User: The target is an ArsR family transcriptional regulator from Actinomycetes, possibly just one domain of it.

Target sequence: MDLGKVFHALADDSRRRVVAELAADPEDRERACGSFDLPVKKATRTHHFRVLREAGLIVQRDHGNGSAVSLPRQDIERRLPGLLRLLSEELKAGGAAPD

Starting minibinder, 78 residues: SLEALLATVRRLRDEAETSGEWIVFKILEHLVLILIKRMKAAGGKESESAPSFRYHFAEYKKKVAKGRKARAAAKNNN

Structure prediction before any mutation:
Amino acid sequence: MDLGKVFHALADDSRRRVVAELAADPEDRERACGSFDLPVKKATRTHHFRVLREAGLIVQRDHGNGSAVSLPRQDIERRLPGLLRLLSEELKAGGAAPD
Amino acid sequence: SLEALLATVRRLRDEAETSGEWIVFKILEHLVLILIKRMKAAGGKESESAPSFRYHFAEYKKKVAKGRKARAAAKNNN
């Protein structure tokens, strides 16, 4: 897992939200790519998921009527210990100003 | 070198703190710790991640500079 790609992927608010929302599900359920409420155009959304997938922060699977993503939690926690907790804490804060 | 990479990352961490970009600051701080652990495990050699880290870090620095210019321009328009 490439730390530079991880940094790039997590430098965007929308991409952090995707990872944090997936991490909030303890069952690591797959979600449709369109189920995220991202304030961006469809082409930008596709780019975000590509960047996340190339960083190893999501697994994307194509179904006949769309794509879905899931969190490779064990791989992330093995290779990036503590990162998911950091992102989950940001999501709970609602993006509020830092203390 | 590892030391040059760490110095660069620490400098940008400090810039993120000064600019009030706290989540970026925390992410950079966390990734520095992971990078250090990986290089210790590799006997102090740069990992396969170090060259890619340098590239993406430089691209992020350019993005931050563009964001500062855009915010300054928007402020001047108001």

Where does the binder sit?

Expert: It covers a largely helical, hydrophobic patch formed by target Leu3, Val6, Phe7, Leu10 and Ala11, together with Leu80, Leu83, Leu86 and Leu87. The target's charged Asp2, Asp13, Arg16 and Glu90 also belong to the site. The binder meets it with helices 2 and 3. The structures are predictions, and every binding outcome is inferred from them rather than measured.

User: What does the substitution G20S do in binder helix 2?

Expert: Gly20 has no stable contact with the target. The mutant is predicted to bind far more tightly than the start and becomes the best design so far. Ser20 hydrogen-bonds to target Asp13, while binder Val24 gains contact with target Ala11 and binder Ile27 with target Arg16 and Leu87, though a few other contacts disappear. Serine may both supply a polar anchor and steady the helix.

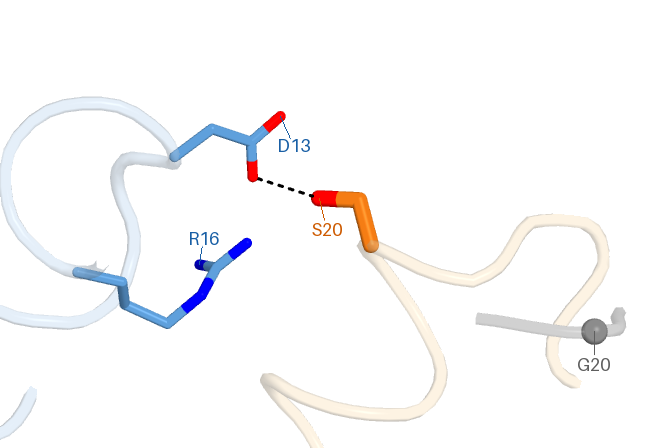
G20S near target Asp13 and Arg16, with the old binder overlaid on the new pose, the old residue gray, the new one orange and target residues blue. In every panel, a dashed line is a polar contact in that particular model; the description keeps to bonds found in a majority of the models.

User: With Ser20 kept, what about I27A?

Expert: Ile27, in helix 2, rests against target Leu10, Arg16 and Leu87. Alanine is predicted to impair binding, so isoleucine stays. Ala27 only grazes target Leu86 and is probably too short to fill this largely hydrophobic space.

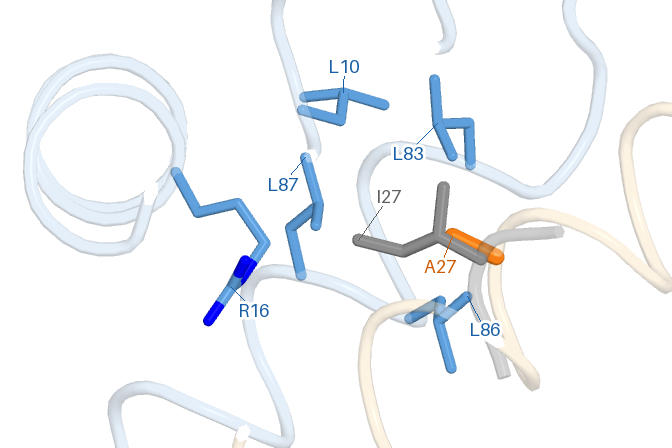
I27A among target Leu10, Arg16, Leu86 and Leu87.

User: And K63V in helix 3?

Expert: Lys63 just brushes target Ala11. Predicted binding is essentially unchanged, and the substitution is not kept. Val63 makes no lasting contact, which suggests a peripheral position.

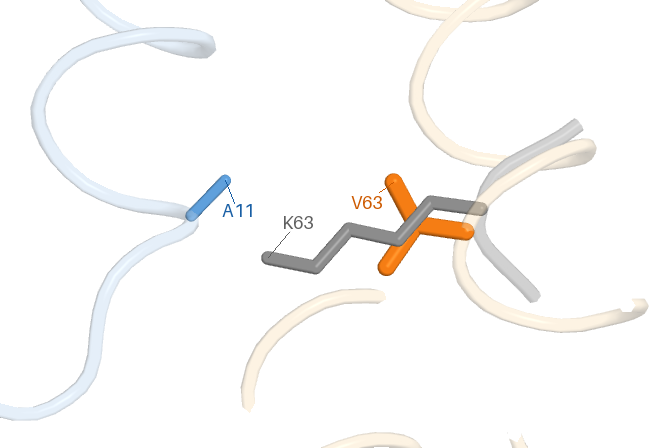
K63V beside target Ala11.

User: How does I27V fare?

Expert: It replaces the same isoleucine that meets target Leu10, Arg16 and Leu87. In silico, the mutant is level with the best design so far, which retains Ile27. Val27 holds only target Leu10, but its branched side chain apparently provides enough bulk where alanine's methyl does not.

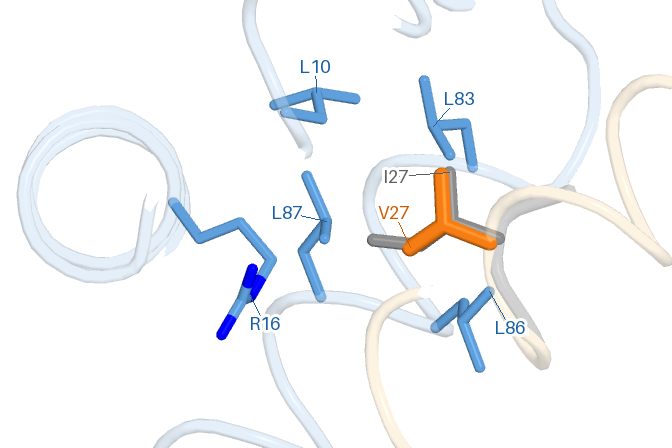
I27V with target Leu10, Arg16 and Leu87.

User: What happens with L31A?

Expert: Leu31, in helix 2, lies against target Val6 and Phe7. This mutant is predicted to bind far more weakly and is dropped. Ala31 hardly reaches target Leu3, and binder His30 and Ser49 lose hydrogen bonds to the target backbone. The shorter side chain likely leaves a cavity that unsettles the surrounding interface.

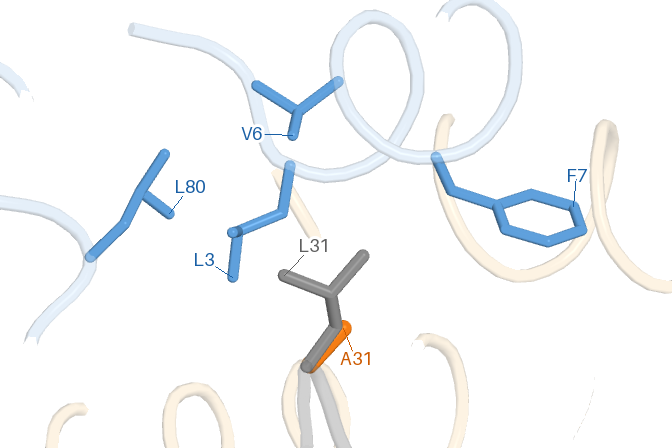
L31A facing target Leu3, Val6, Phe7 and Leu80.

User: And L28A?

Expert: Leu28, on the same helix, contacts target Phe7. The substitution is predicted to improve binding greatly, so the best design so far now carries G20S and L28A. Ala28 still touches target Phe7. Binder Phe57 gains contact with that ring and binder Tyr60 with target Ala11, while binder Phe53 and His56 lose target Leu3 and Phe7, respectively. A smaller residue may let helix 3 settle more favorably around the ring.

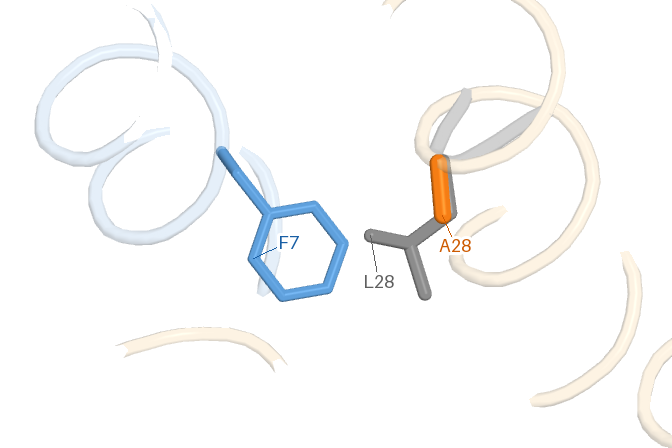
L28A next to target Phe7.

User: On that background, what does L31W do?

Expert: Leu31 still meets target Val6 and Phe7. The mutant underperforms by a wide margin in silico, and leucine remains. Trp31 contacts target Leu3, Val6, Leu80 and Leu83 and hydrogen-bonds to the Leu3 backbone. However, binder Ile27 loses target Arg16 and Leu87, and binder His30 no longer lies against target Leu83. The large ring probably displaces its neighbors, so this position seems sensitive to both too much and too little bulk.

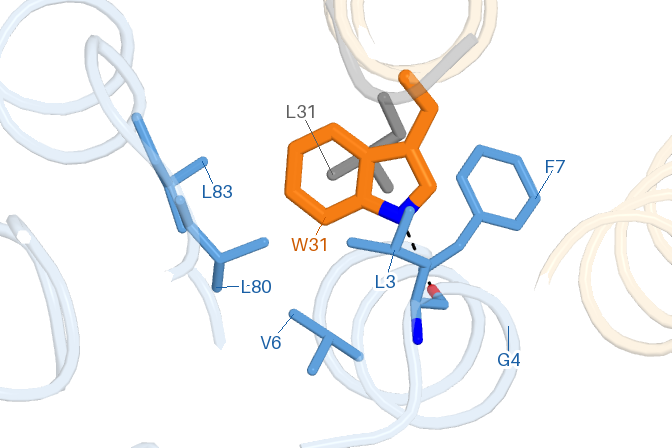
L31W amid target Leu3, Val6, Phe7, Leu80 and Leu83.

User: What about F57D in helix 3?

Expert: Phe57 leans on target Phe7. Aspartate is predicted to impair binding severely and is not kept. No reliable pose emerges, so its contacts cannot be described. A likely cause is the exchange of aromatic packing for a charge beside a hydrophobic surface.

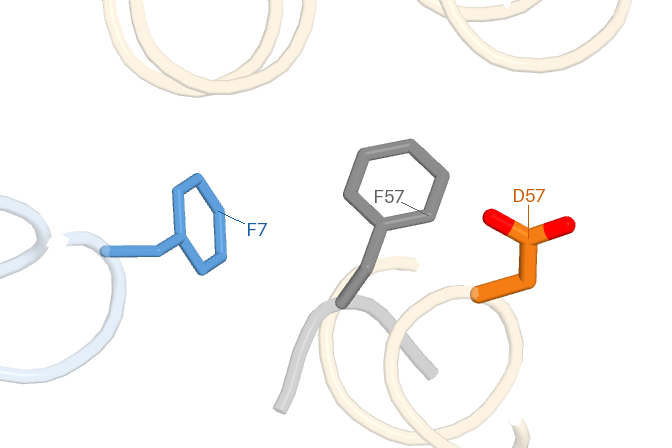
F57D overlaid on the earlier design's pose, near target Phe7.

User: How about S49T?

Expert: Ser49, in helix 3, hydrogen-bonds to target Asp2 and the backbone of target Leu3, and also nestles against that leucine. The mutant is predicted to bind about equally well, so serine stays. Thr49 preserves these interactions, presumably because it also has a hydroxyl, although binder Ile34 and Arg38 lose touch with target Leu3.

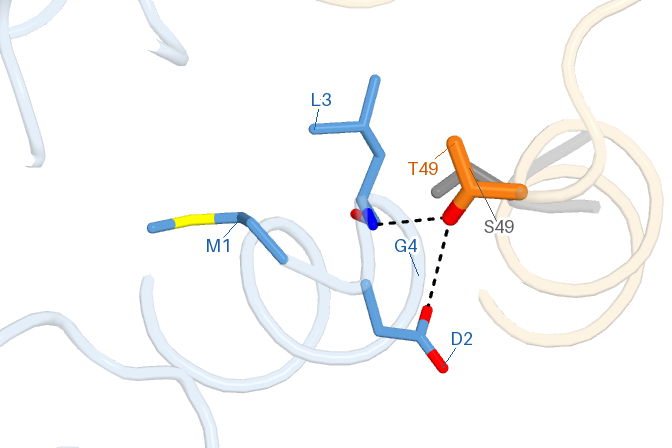
S49T alongside target Met1, Asp2, Leu3 and Gly4.

User: And I34V in helix 2?

Expert: Ile34 contacts target Leu3 and Leu80. Computed binding hardly shifts, and isoleucine is retained. Val34 keeps only target Leu3, suggesting that the reach to Leu80 is dispensable.

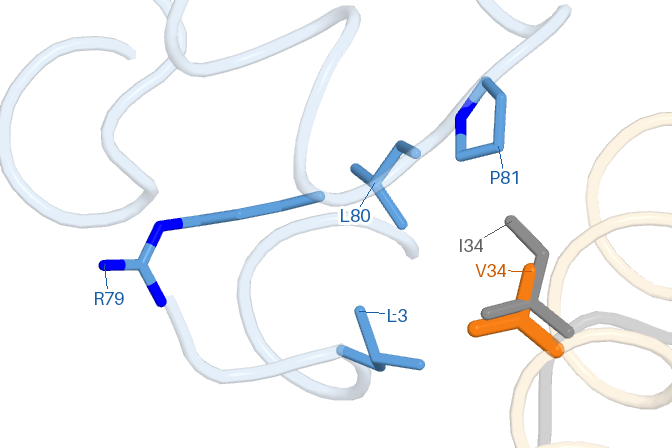
I34V near target Leu3, Arg79, Leu80 and Pro81.

User: What does H30Q do?

Expert: His30, in helix 2, hydrogen-bonds to the backbone of target Pro81 and Leu83 and sits against target Gly82, Leu83 and Leu86. The mutant matches the best design so far in silico and is not adopted. Gln30 only skims target Pro81 and Leu86. Binder Lys26 picks up target Leu86, and binder Ile27 trades target Arg16 and Leu87 for Leu83, so neighbors may compensate.

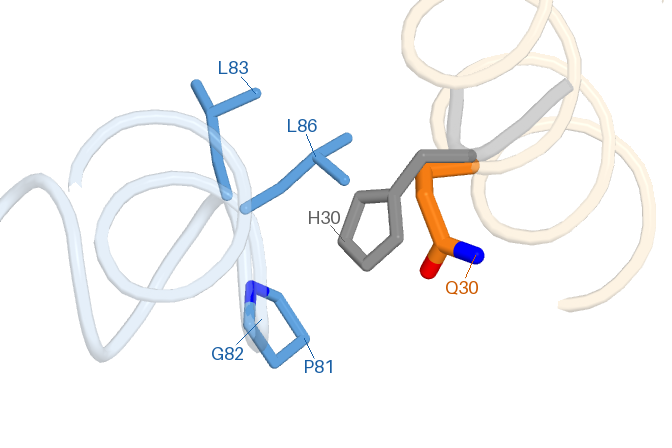
H30Q with target Pro81, Gly82, Leu83 and Leu86.

User: And K26L, a helical turn away?

Expert: Lys26 makes only glancing contact with target Leu86. Predicted binding stays about the same, and lysine remains. Leu26 is equally marginal, so its hydrophobic surface probably finds little to cover.

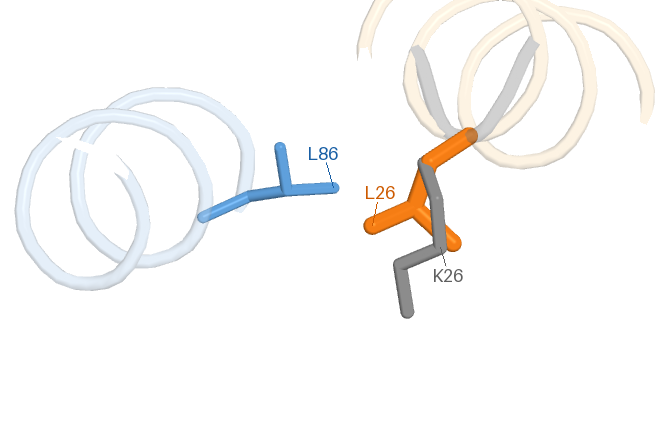
K26L beside target Leu86.

User: What about T18L?

Expert: Thr18 lies in a binder loop without a persistent target contact. The substitution is neutral in silico and is left out. Leu18 finds no partner either. The hydrogen bonds from binder Ser20 to target Asp13 and binder Ser49 to target Asp2 disappear, which suggests that neither is indispensable.

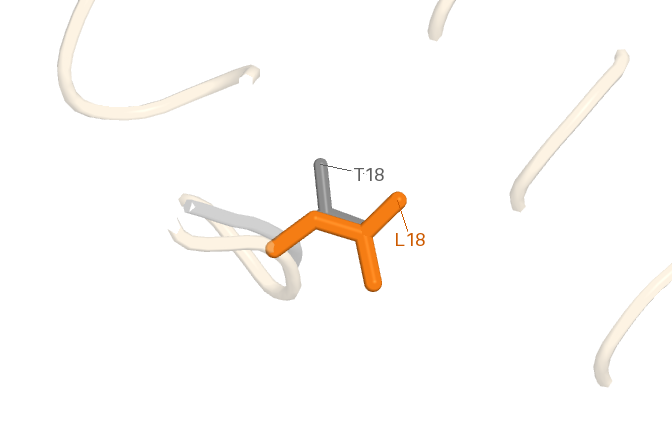
T18L, with no target residue close enough to be drawn.

User: How does H30S compare?

Expert: It removes the histidine that engages target Pro81, Gly82, Leu83 and Leu86. No appreciable change in binding is predicted, so His30 stays. Ser30 scarcely reaches target Pro81. Binder Ile27 swaps target Leu87 for Leu83, and binder Ser19 and Trp22 meet target Ala97 and Pro98, respectively. Taken with glutamine, this implies that histidine's contacts are replaceable.

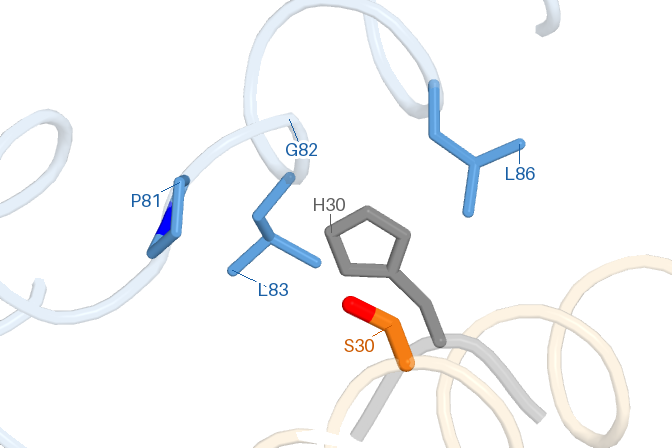
H30S facing target Pro81, Gly82, Leu83 and Leu86.

User: What happens with H56E in helix 3?

Expert: His56 rests on target Gly4 and His8. The mutant is predicted to bind much more weakly and is discarded. Its placement on the target is uncertain, so any explanation is tentative: a flexible, charged glutamate may be unable to cover the surface as the flat ring does.

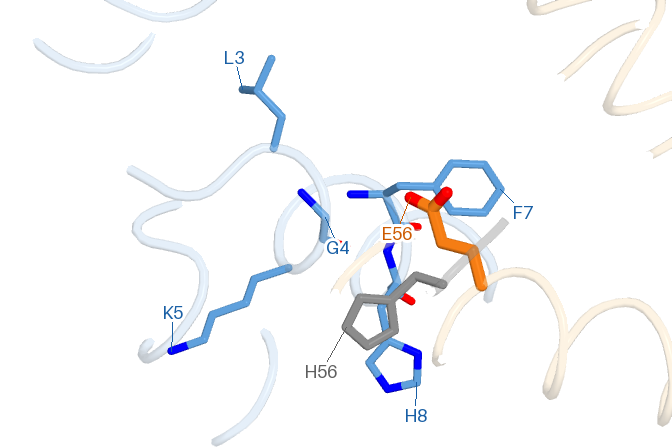
H56E overlaid on the earlier design's pose, near target Gly4, Lys5, Phe7 and His8.

User: And F57Y?

Expert: Phe57 contacts target Phe7. Tyrosine performs comparably in silico, and phenylalanine is kept. Tyr57 maintains that contact, while binder Ser19 and Trp22 reach target Ala97 and Pro98. Set against aspartate, this suggests that the aromatic ring is the useful feature.

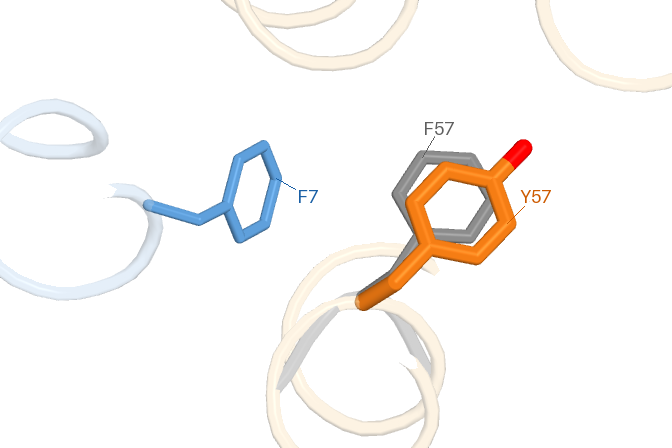
F57Y next to target Phe7.

User: What does S20G do with Ala28 in place?

Expert: Ser20 hydrogen-bonds to target Asp13. Restoring glycine is predicted to impair binding sharply, so serine stays. The mutant has no dependable pose. Since T18L loses the same bond without a predicted penalty, glycine's flexibility in a helix may matter as well as its missing hydroxyl.

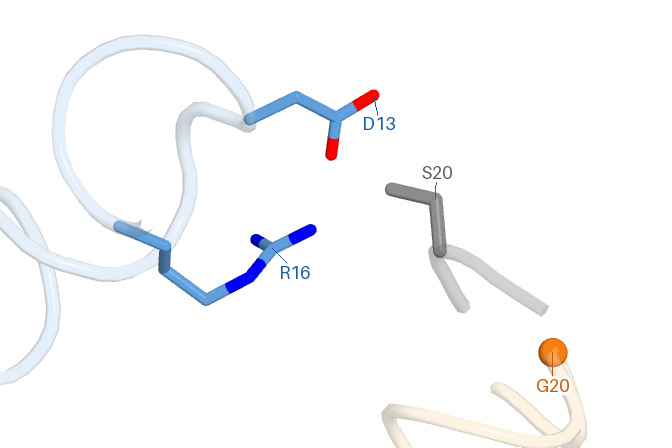
S20G overlaid on the earlier design's pose, near target Asp13 and Arg16.

User: Which design is best overall, and what does this target want from a binder?

Expert: The best combines G20S and L28A and far outperforms the start in silico.

Its sequence: SLEALLATVRRLRDEAETSSEWIVFKIAEHLVLILIKRMKAAGGKESESAPSFRYHFAEYKKKVAKGRKARAAAKNNN

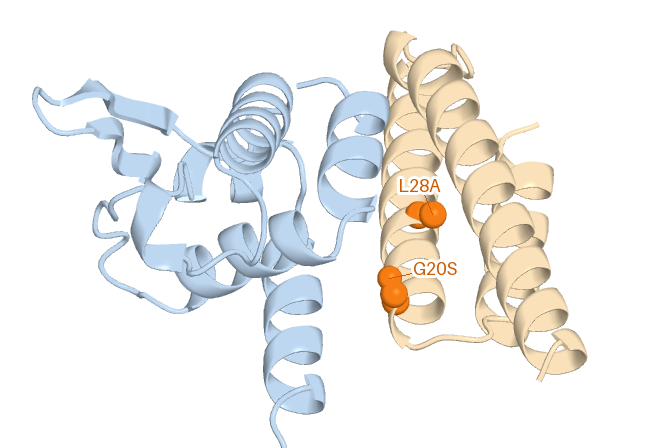
The whole final complex, with the target pale blue, the binder pale orange and the G20S and L28A side chains as orange spheres.

The predictions favor a closely fitted hydrophobic face around target Leu3, Val6, Phe7 and Leu10. On binder helix 2, that means a branched isoleucine or valine at 27, a small alanine at 28 and a medium-sized leucine at 31, with serine at 20 facing target Asp13. On helix 3, they favor histidine at 56 and phenylalanine or tyrosine at 57. Binder Ile23, Val24, Leu35, Arg38, Ser52, Phe53 and Tyr60 also line the modelled interface, but no mutant tests them.

Binder positions 18, 26, 30, 34, 49 and 63 tolerate the substitutions tried, with no predicted gain. The predictions argue against glycine at 20, alanine at 27, leucine at 28, alanine or tryptophan at 31, glutamate at 56 and aspartate at 57.